Edits to a minibinder against a DUF3870 domain-containing protein

The binder covers a surface of a bacterial DUF3870 domain-containing protein formed by several strands, the loops beside them and parts of the neighboring helices. The site mixes aromatic and aliphatic side chains with charged groups and accessible backbone. All structures here are computed, as is every verdict on whether an edit strengthens, weakens or preserves binding; nothing is measured.

Target sequence: MKEIKTVYFISYAKLPNNTSAGALLDYIGLGLYIDYQSGMIEDVAITLLTDEAKLYLKDLMVGFNLHERPLDELVQRIEFHYHGMSQKAIIVVLKAVYERYCHWKKENPTI

Starting binder sequence: SADERFDAIKREYQRLAESGTATAEEFAAVQERLMALYESVDPSDHRKKNRLGRKAMTLLEQIQKAIARANQ

Structure prediction before any mutation:
């Protein structure tokens, strides 16, 4: 059970079809568990990828502070360290999740 | 309702999975229905969007495994 101060945001992105044979597995989901008081990413959920790739990406993201650092620093970390074919889709969905978190945070300033 | 539509999509997945004869294309059609449902929920309704998104993630993983198996 996540801590009471944690919120969850998830989004999905369609992967680019780079071969006709591979088009059917074409969505990736990314969810962030965020401590809304500190801005810390506490956990990450990802679909489609191998367990090894999920764990690697989780290790890159968990501990990043969304309030203290610009998201571009996390984006650059993923770009530098994760060279899988899903890299661009992960960055797209990460930005979508972040935008929804920021809108939610502005709508709920007294928490 | 979005919950009723989700349950219908989940039942269709289960029916395909239990048939033993479903194609990767049939599972992919269920994947598209699931994602279209998610996109239909107003993103400003954060609680509903995230609740559906969480449920959809579990089903999506099941569907994608079924697609992979059907393509073997």
């Amino acid at each position: 059970m996540k801590e009471i101060k944690t919120v969850y945001f998830i989004s999905y992105a369609k992967l680019p079809n780079n071969t006709s044979a591979g088009a059917l597995l074409d969505y990736i989901g990314l969810g962030l568990y965020i401590d809304y008081q500190s801005g810390m990413i506490e956990d990450v959920a990802i679909t489609l990828l191998t367990d090894e790739a999920k764990l690697y990406l989780k290790d890159l993201m968990v501990g990043f502070n969304l309030h203290e650092r610009p998201l571009d620093e996390l984006v650059q970390r993923i770009e530098f360290h994760y060279h899988g074919m899903s890299q661009k889709a992960i960055i797209v969905v990460l930005k979508a999740v972040y935008e929804r978190y920021c809108h939610w945070k502005k709508e709920n300033p007294t928490i | 309702s979005a919950d009723e539509r989700f349950d219908a999509i989940k039942r269709e997945y289960q029916r395909l999975a239990e048939s033993g004869t479903a194609t990767a294309e049939e599972f992919a059609a269920v994947q598209e229905r699931l994602m279209a449902l998610y996109e239909s929920v107003d993103p400003s309704d954060h609680r509903k969007k995230n609740r559906l998104g969480r449920k959809a993630m579990t089903l999506l993983e099941q569907i994608q495994k079924a697609i992979a198996r059907a393509n073997q």

The binder has 72 residues and meets the target with its second and third helices. Each variant is built on the best design so far and compared with it, and its edits are carried forward only if it is predicted to bind better.

In this model, K49R/L60Q appears to leave the binder worse at binding the target. Beforehand, Lys49 and Leu60 of helix 3 rest against target Arg100 and Tyr12, respectively. The variant cannot be placed reliably, so its contacts are unknown. A polar glutamine may suit the tyrosine ring poorly, but either edit could be responsible.

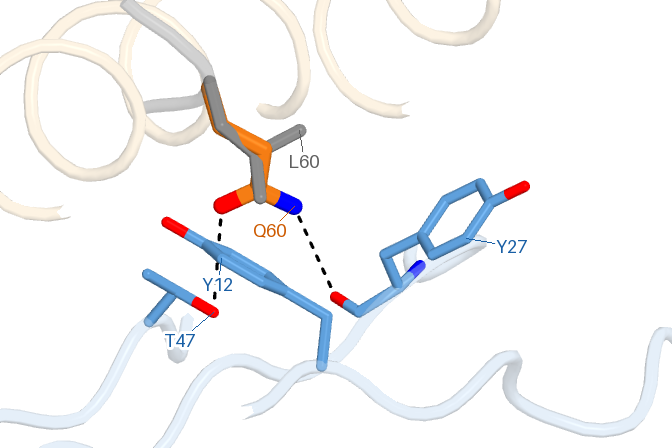
L60Q near target Tyr12, Tyr27 and Thr47, with the old side chain gray, the new one orange and target residues blue. These views use one predicted model apiece and draw its polar contacts as dashes; some don't hold up in repeat predictions, and the text doesn't count them.

In terms of binding the target, L60V/I67R presumably puts the binder on par with the best design so far. The shorter Val60 only grazes target Tyr12 and Tyr27. Arg67 trades isoleucine's packing on target Leu24 and Leu25 for contact with Ala23 and a salt bridge to Asp26, while binder Ala28 and Gln31 lose Leu24. The new polar contact may offset the lost packing.

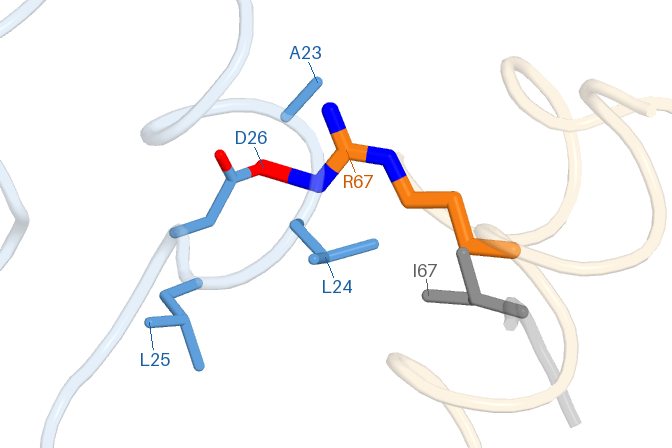
I67R with target Ala23, Leu24, Leu25 and Asp26.

For the binder carrying A56K, the predicted association with the target is strongly disfavored. Ala56, in helix 3, lies just within reach of target Tyr12, and with lysine there no dependable binding arrangement emerges. A long, charged side chain probably fits badly beside this ring.

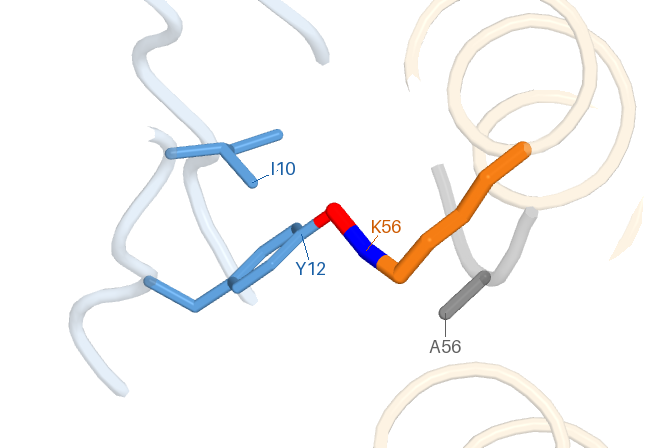
A56K with target Ile10 and Tyr12.

Judged against the best design so far, the A56I/E61K variant's predicted hold on the target is looser. Ile56 gains packing against target Tyr12. Lys61 still touches target Thr47, but replaces glutamate's salt bridge to target Lys54 with a pairing of like charges. Repulsion is a plausible cause, although binder Ala28 and His46 also lose contacts.

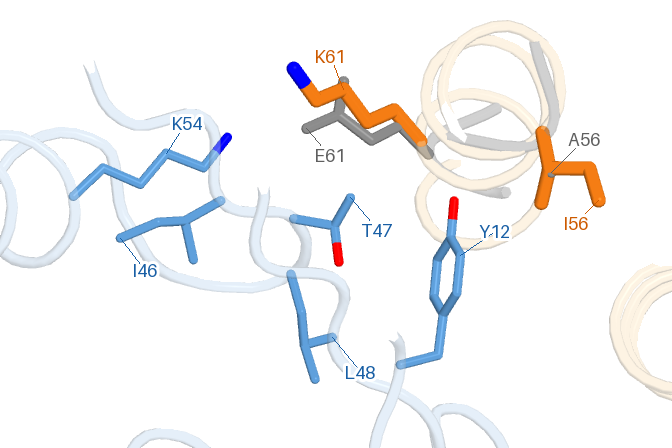
E61K and A56I with target Tyr12, Thr47 and Lys54.

The computation for E32A/N50A gives weaker binding to the target. Ala32, in helix 2, gives up glutamate's hydrogen bond and packing with target Tyr27. Ala50, in helix 3, loses asparagine's packing on target Phe9 and its hydrogen bonds to Arg100 and the Tyr8 backbone. Alanine cannot replace these polar links, which likely explains the decline.

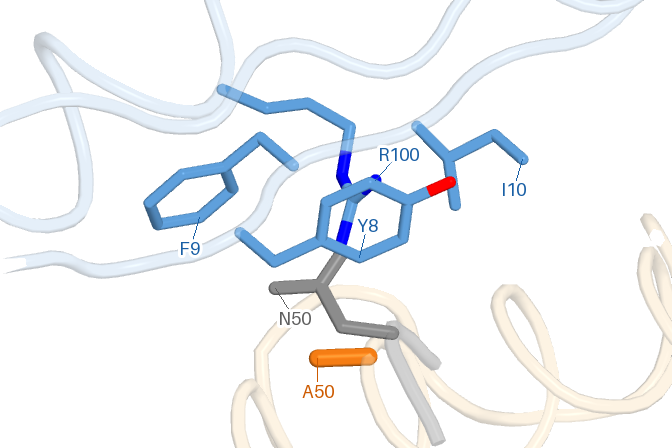
N50A with target Tyr8, Phe9 and Arg100.

In this model, A28N/E32K appears to leave the binder no better or worse at binding. Asn28 stays against target Leu24 and adds a hydrogen bond to the Leu25 backbone. Lys32 leaves target Tyr27 for Leu25, and the like-charge pairing with Asp26 disappears. Binder Glu32 thus seems replaceable, at least alongside Asn28, which casts some suspicion on N50A in the previous variant.

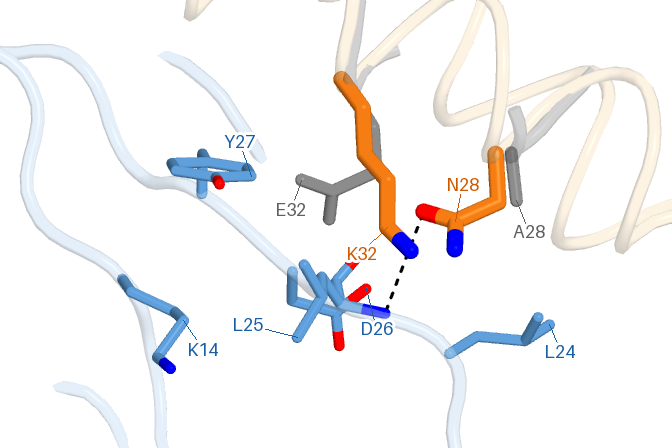
E32K and A28N with target Leu24, Leu25, Asp26 and Tyr27.

With R54Y/A56I, the binder is predicted to be on par with the best design so far. Binder Tyr54 lies against target Tyr8 as the arginine did, and Ile56 again packs against target Tyr12. Position 56 apparently accepts a larger nonpolar residue, which points toward E61K as the cost in A56I/E61K.

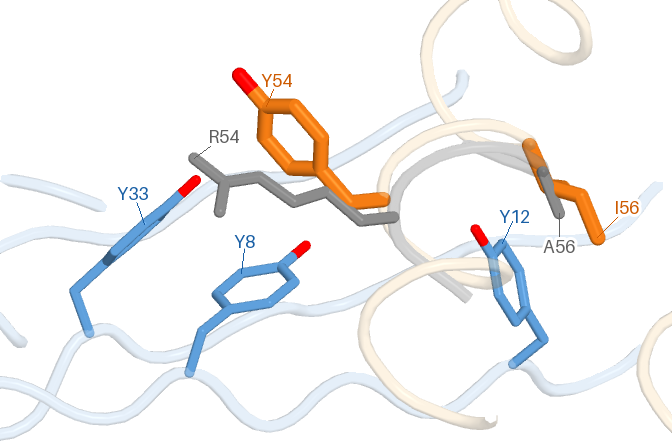
R54Y and A56I with target Tyr8 and Tyr12.

For the binder carrying M57L, the modelled association is about as favorable as before. Met57, in helix 3, covers target Ile10, Ala45, Ile46 and Thr47. Leucine keeps Ile10, Thr47 and the backbone hydrogen bond to Tyr12, and exchanges the other contacts for packing on Tyr12 and Gly29. Either hydrophobic shape seems to fill the space.

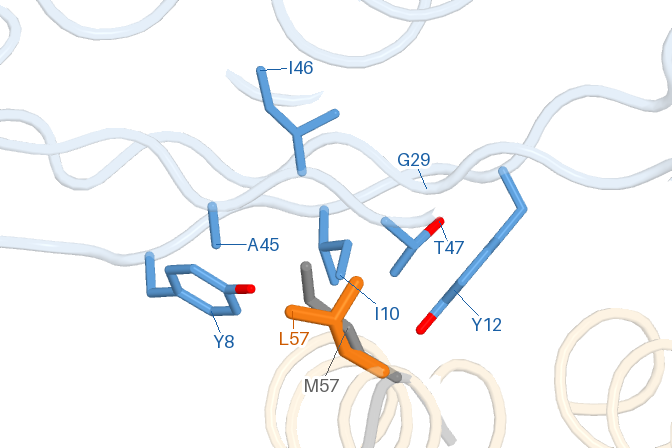
M57L with target Ile10, Tyr12, Gly29, Ala45, Ile46 and Thr47.

Judged against the best design so far, the Y38N/A70E variant's computed hold on the target is firmer, and both edits are carried forward. Asn38, in helix 2, keeps tyrosine's contact with target Tyr12 but drops its hydrogen bond to the Ile10 backbone, which binder Asn50 now engages. Binder His46 loses its bond to target Glu107, and position 70 has no lasting target contact before or after. These shifts do not clearly explain the gain.

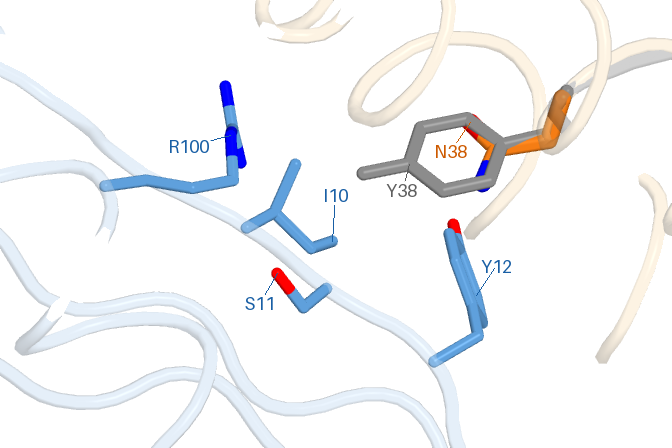
Y38N with target Ile10, Ser11 and Tyr12.

The computation for Q64Y gives weaker binding to the target. Like the glutamine it replaces in helix 3, Tyr64 touches target Leu25 and hydrogen-bonds to the Tyr27 backbone, and binder Glu61 even gains a bond to the target Leu48 backbone. The contacts do not account for the loss, though a rigid ring may fit this loop less comfortably.

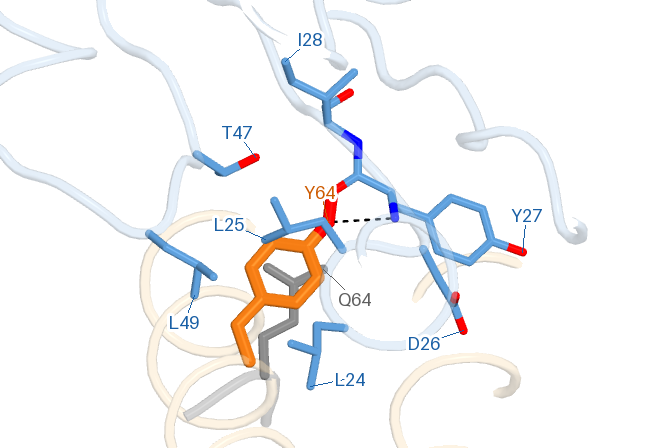
Q64Y with target Leu25, Tyr27 and Thr47.

In this model, D3E/L59V appears to leave the binder better at binding the target, and the pair is kept. Neither position 3, in helix 1, nor position 59, in helix 3, engages the target consistently with either residue. Any benefit is presumably indirect, perhaps through the binder's own fold.

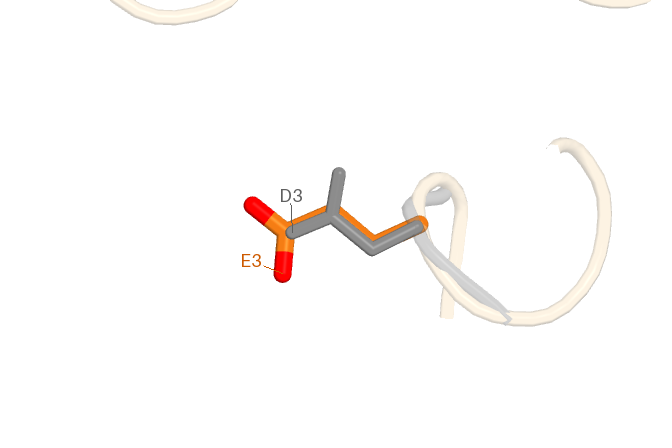
D3E, with no target residue close enough to be drawn.

In terms of binding, N38W presumably makes the binder superior to the best design so far, and it is retained. Asparagine touches only target Tyr12, whereas tryptophan lies across both Ser11 and Tyr12. This single edit accounts for the gain, probably because the broad indole ring covers more of the strand.

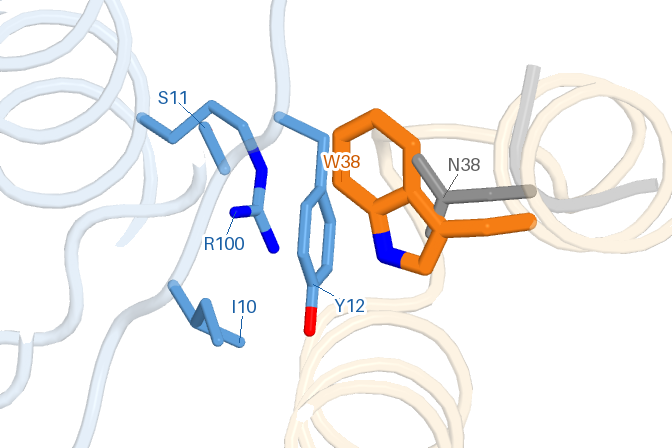
N38W with target Ile10, Ser11 and Tyr12.

For the binder carrying E25A, the predicted association matches that of the best design so far. Binder Glu25, in helix 2, only brushes target Leu24, and alanine makes no persistent contact. This peripheral side chain seems to contribute little.

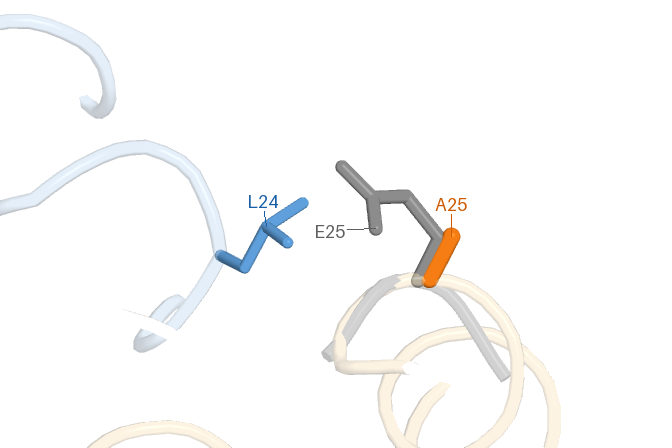
E25A with target Leu24.

Judged against the best design so far, the M35I/W38L variant's predicted hold is much looser. The edits replace two neighbors on helix 2: Met35, which spans target Tyr12 and Tyr27, and Trp38, which covers Ser11 and Tyr12. No trustworthy complex results. The branched replacements may lack the reach to cover this patch, but their effects cannot be separated.

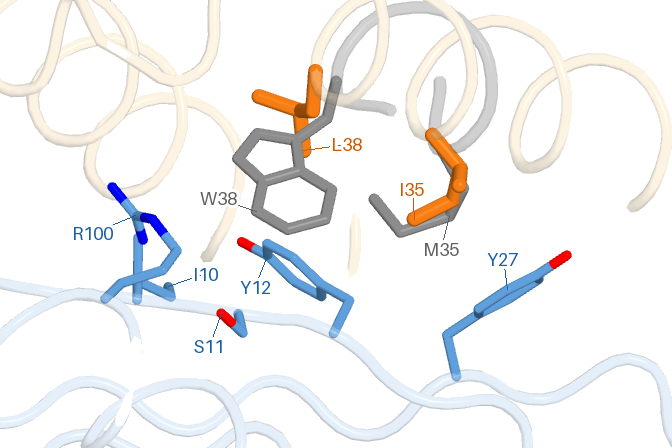
M35I and W38L with target Ser11, Tyr12 and Tyr27.

The computation for E25V/I67L gives far weaker binding. Val25 makes no stable target contact, Leu67 loses isoleucine's packing on target Leu24 and Leu25, and binder Gln64 also comes away from Leu25. Since E25A is tolerated, I67L is the likelier cause, suggesting that shape matters here as well as hydrophobicity.

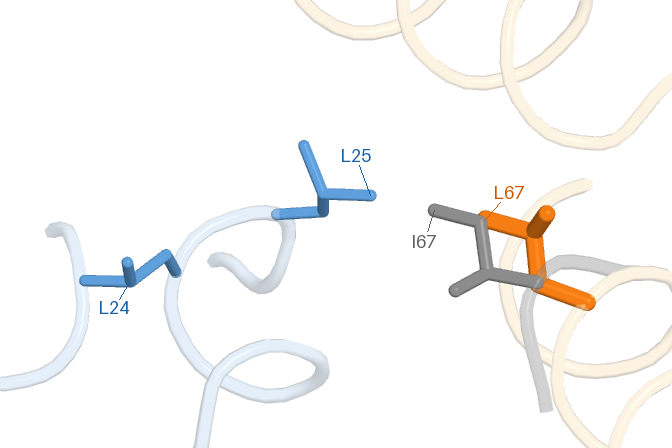
I67L with target Leu24 and Leu25.

In this model, R54V/E61A appears to leave the binder much worse at binding. Val54 preserves the contact with target Tyr8, but Ala61 loses both the packing on target Thr47 and the salt bridge to target Lys54. This again suggests a role for the glutamate, although valine, which favors helices less than arginine does, may share the cost.

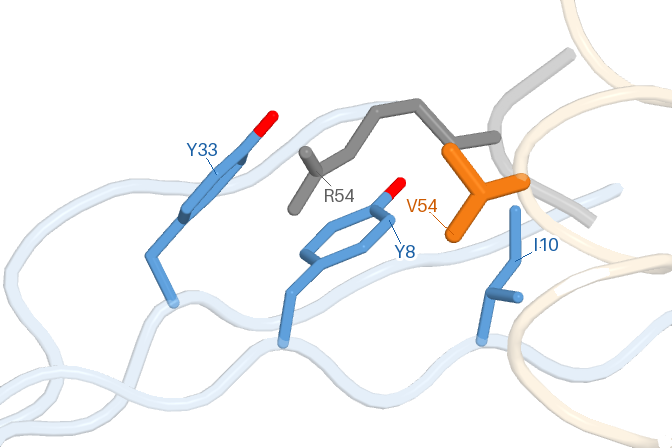
R54V with target Tyr8, Ile10 and Tyr33.

In terms of binding, H46F/A68V presumably makes the binder superior to the best design so far, and both edits are adopted. Binder His46 packs against target Phe9 and Trp104 and, at this stage, hydrogen-bonds to His103. Phenylalanine gives up that bond but packs against all three and Glu107, as suits a largely aromatic patch. Farther along helix 3, Val68 reaches target Leu25, which alanine does not. Either added contact could contribute.

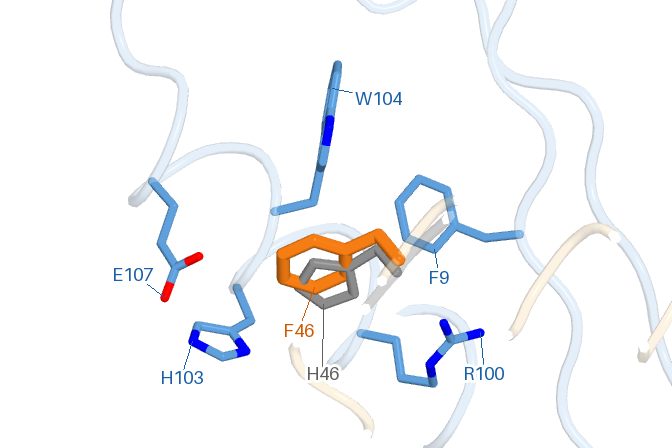
H46F with target Phe9, His103, Trp104 and Glu107.

For the binder carrying W38Y/F46H, the computed association is strongly disfavored. Both positions return to their starting residues. Tyr38 regains the hydrogen bond to the target Ile10 backbone but loses Ser11, and His46 regains the bond to target His103 but loses packing on His103 and Glu107. Across the two sites together, broad ring contact appears to be worth more than these hydrogen bonds.

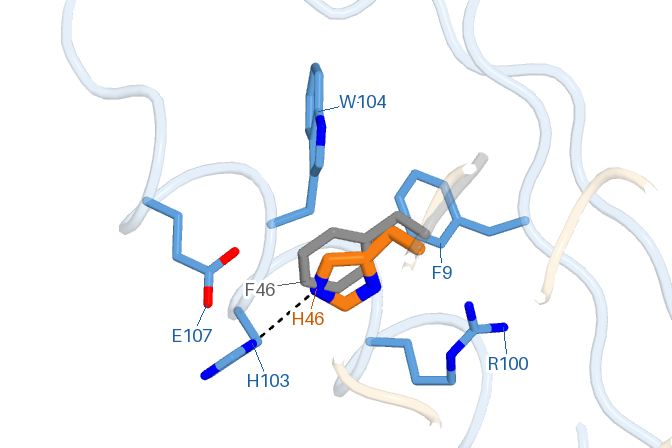
F46H with target Phe9, His103, Trp104 and Glu107.

Judged against the best design so far, the Q64D/I67D variant's modelled hold is far looser. Asp64 loses target Leu25 and the Tyr27 backbone bond, touching Leu48 instead, while Asp67 loses Leu24 and Leu25. Binder Glu25 and Gln31 also part from target Leu24. Short acidic side chains probably suit this leucine-bearing loop poorly, especially with target Asp26 nearby.

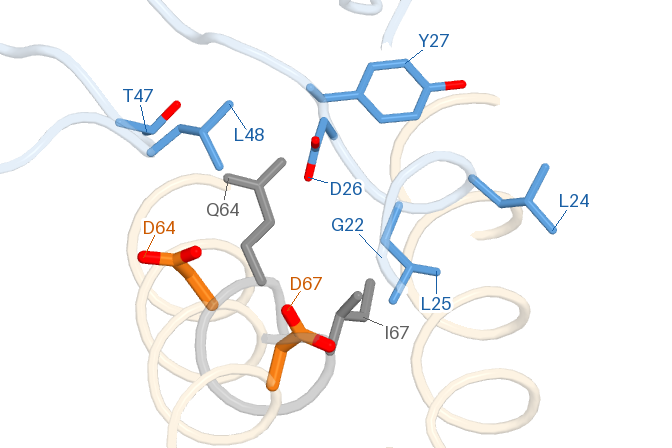
Q64D and I67D with target Leu24, Leu25, Asp26, Tyr27 and Leu48.

The best design overall carries D3E/Y38W/H46F/L59V/A68V/A70E. It is predicted to bind far better than the starting design, and its interface is modelled with confidence.

Final binder sequence: SAEERFDAIKREYQRLAESGTATAEEFAAVQERLMALWESVDPSDFRKKNRLGRKAMTVLEQIQKAIVRENQ

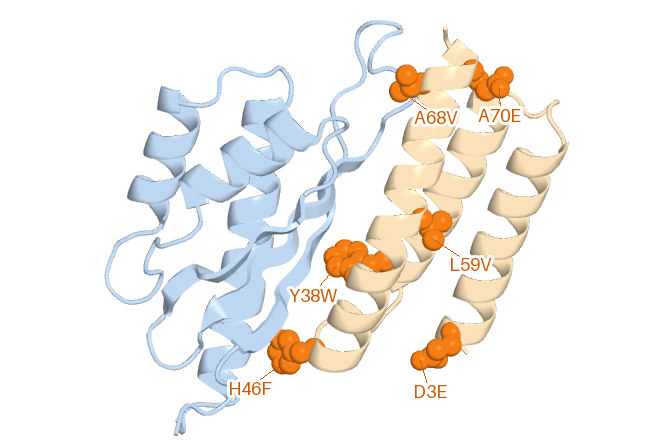
The whole final complex, with the target pale blue, the binder pale orange and side chains that differ from the start as orange spheres.

Against this target, the predictions favor broad nonpolar coverage of the strands and the adjacent aromatic patch. That means tryptophan at binder position 38 over target Ser11 and Tyr12, phenylalanine at 46 against Phe9, His103 and Trp104, and methionine or leucine at 57 over Ile10, with Met35 and Leu60 left in place around target Tyr12. At the target's Leu24 and Leu25 loop, they favor Gln64, Ile67 and possibly Val68; arginine at 67, which reaches target Asp26, is tolerated alongside Val60. The polar anchors worth keeping appear to be binder Asn50, bonded to the strand backbone and Arg100, and binder Glu61, paired with target Lys54. Binder positions 25, 28, 32 and 54 allow some variation.

The predictions argue against lysine at 56 and tyrosine at 64, each tested alone. On the less direct evidence of paired edits, they also disfavor removing or reversing the charge at 61, alanine at 50, leucine at 67, aspartates at 64 and 67, and shortening the side chains at 35 and 38 together.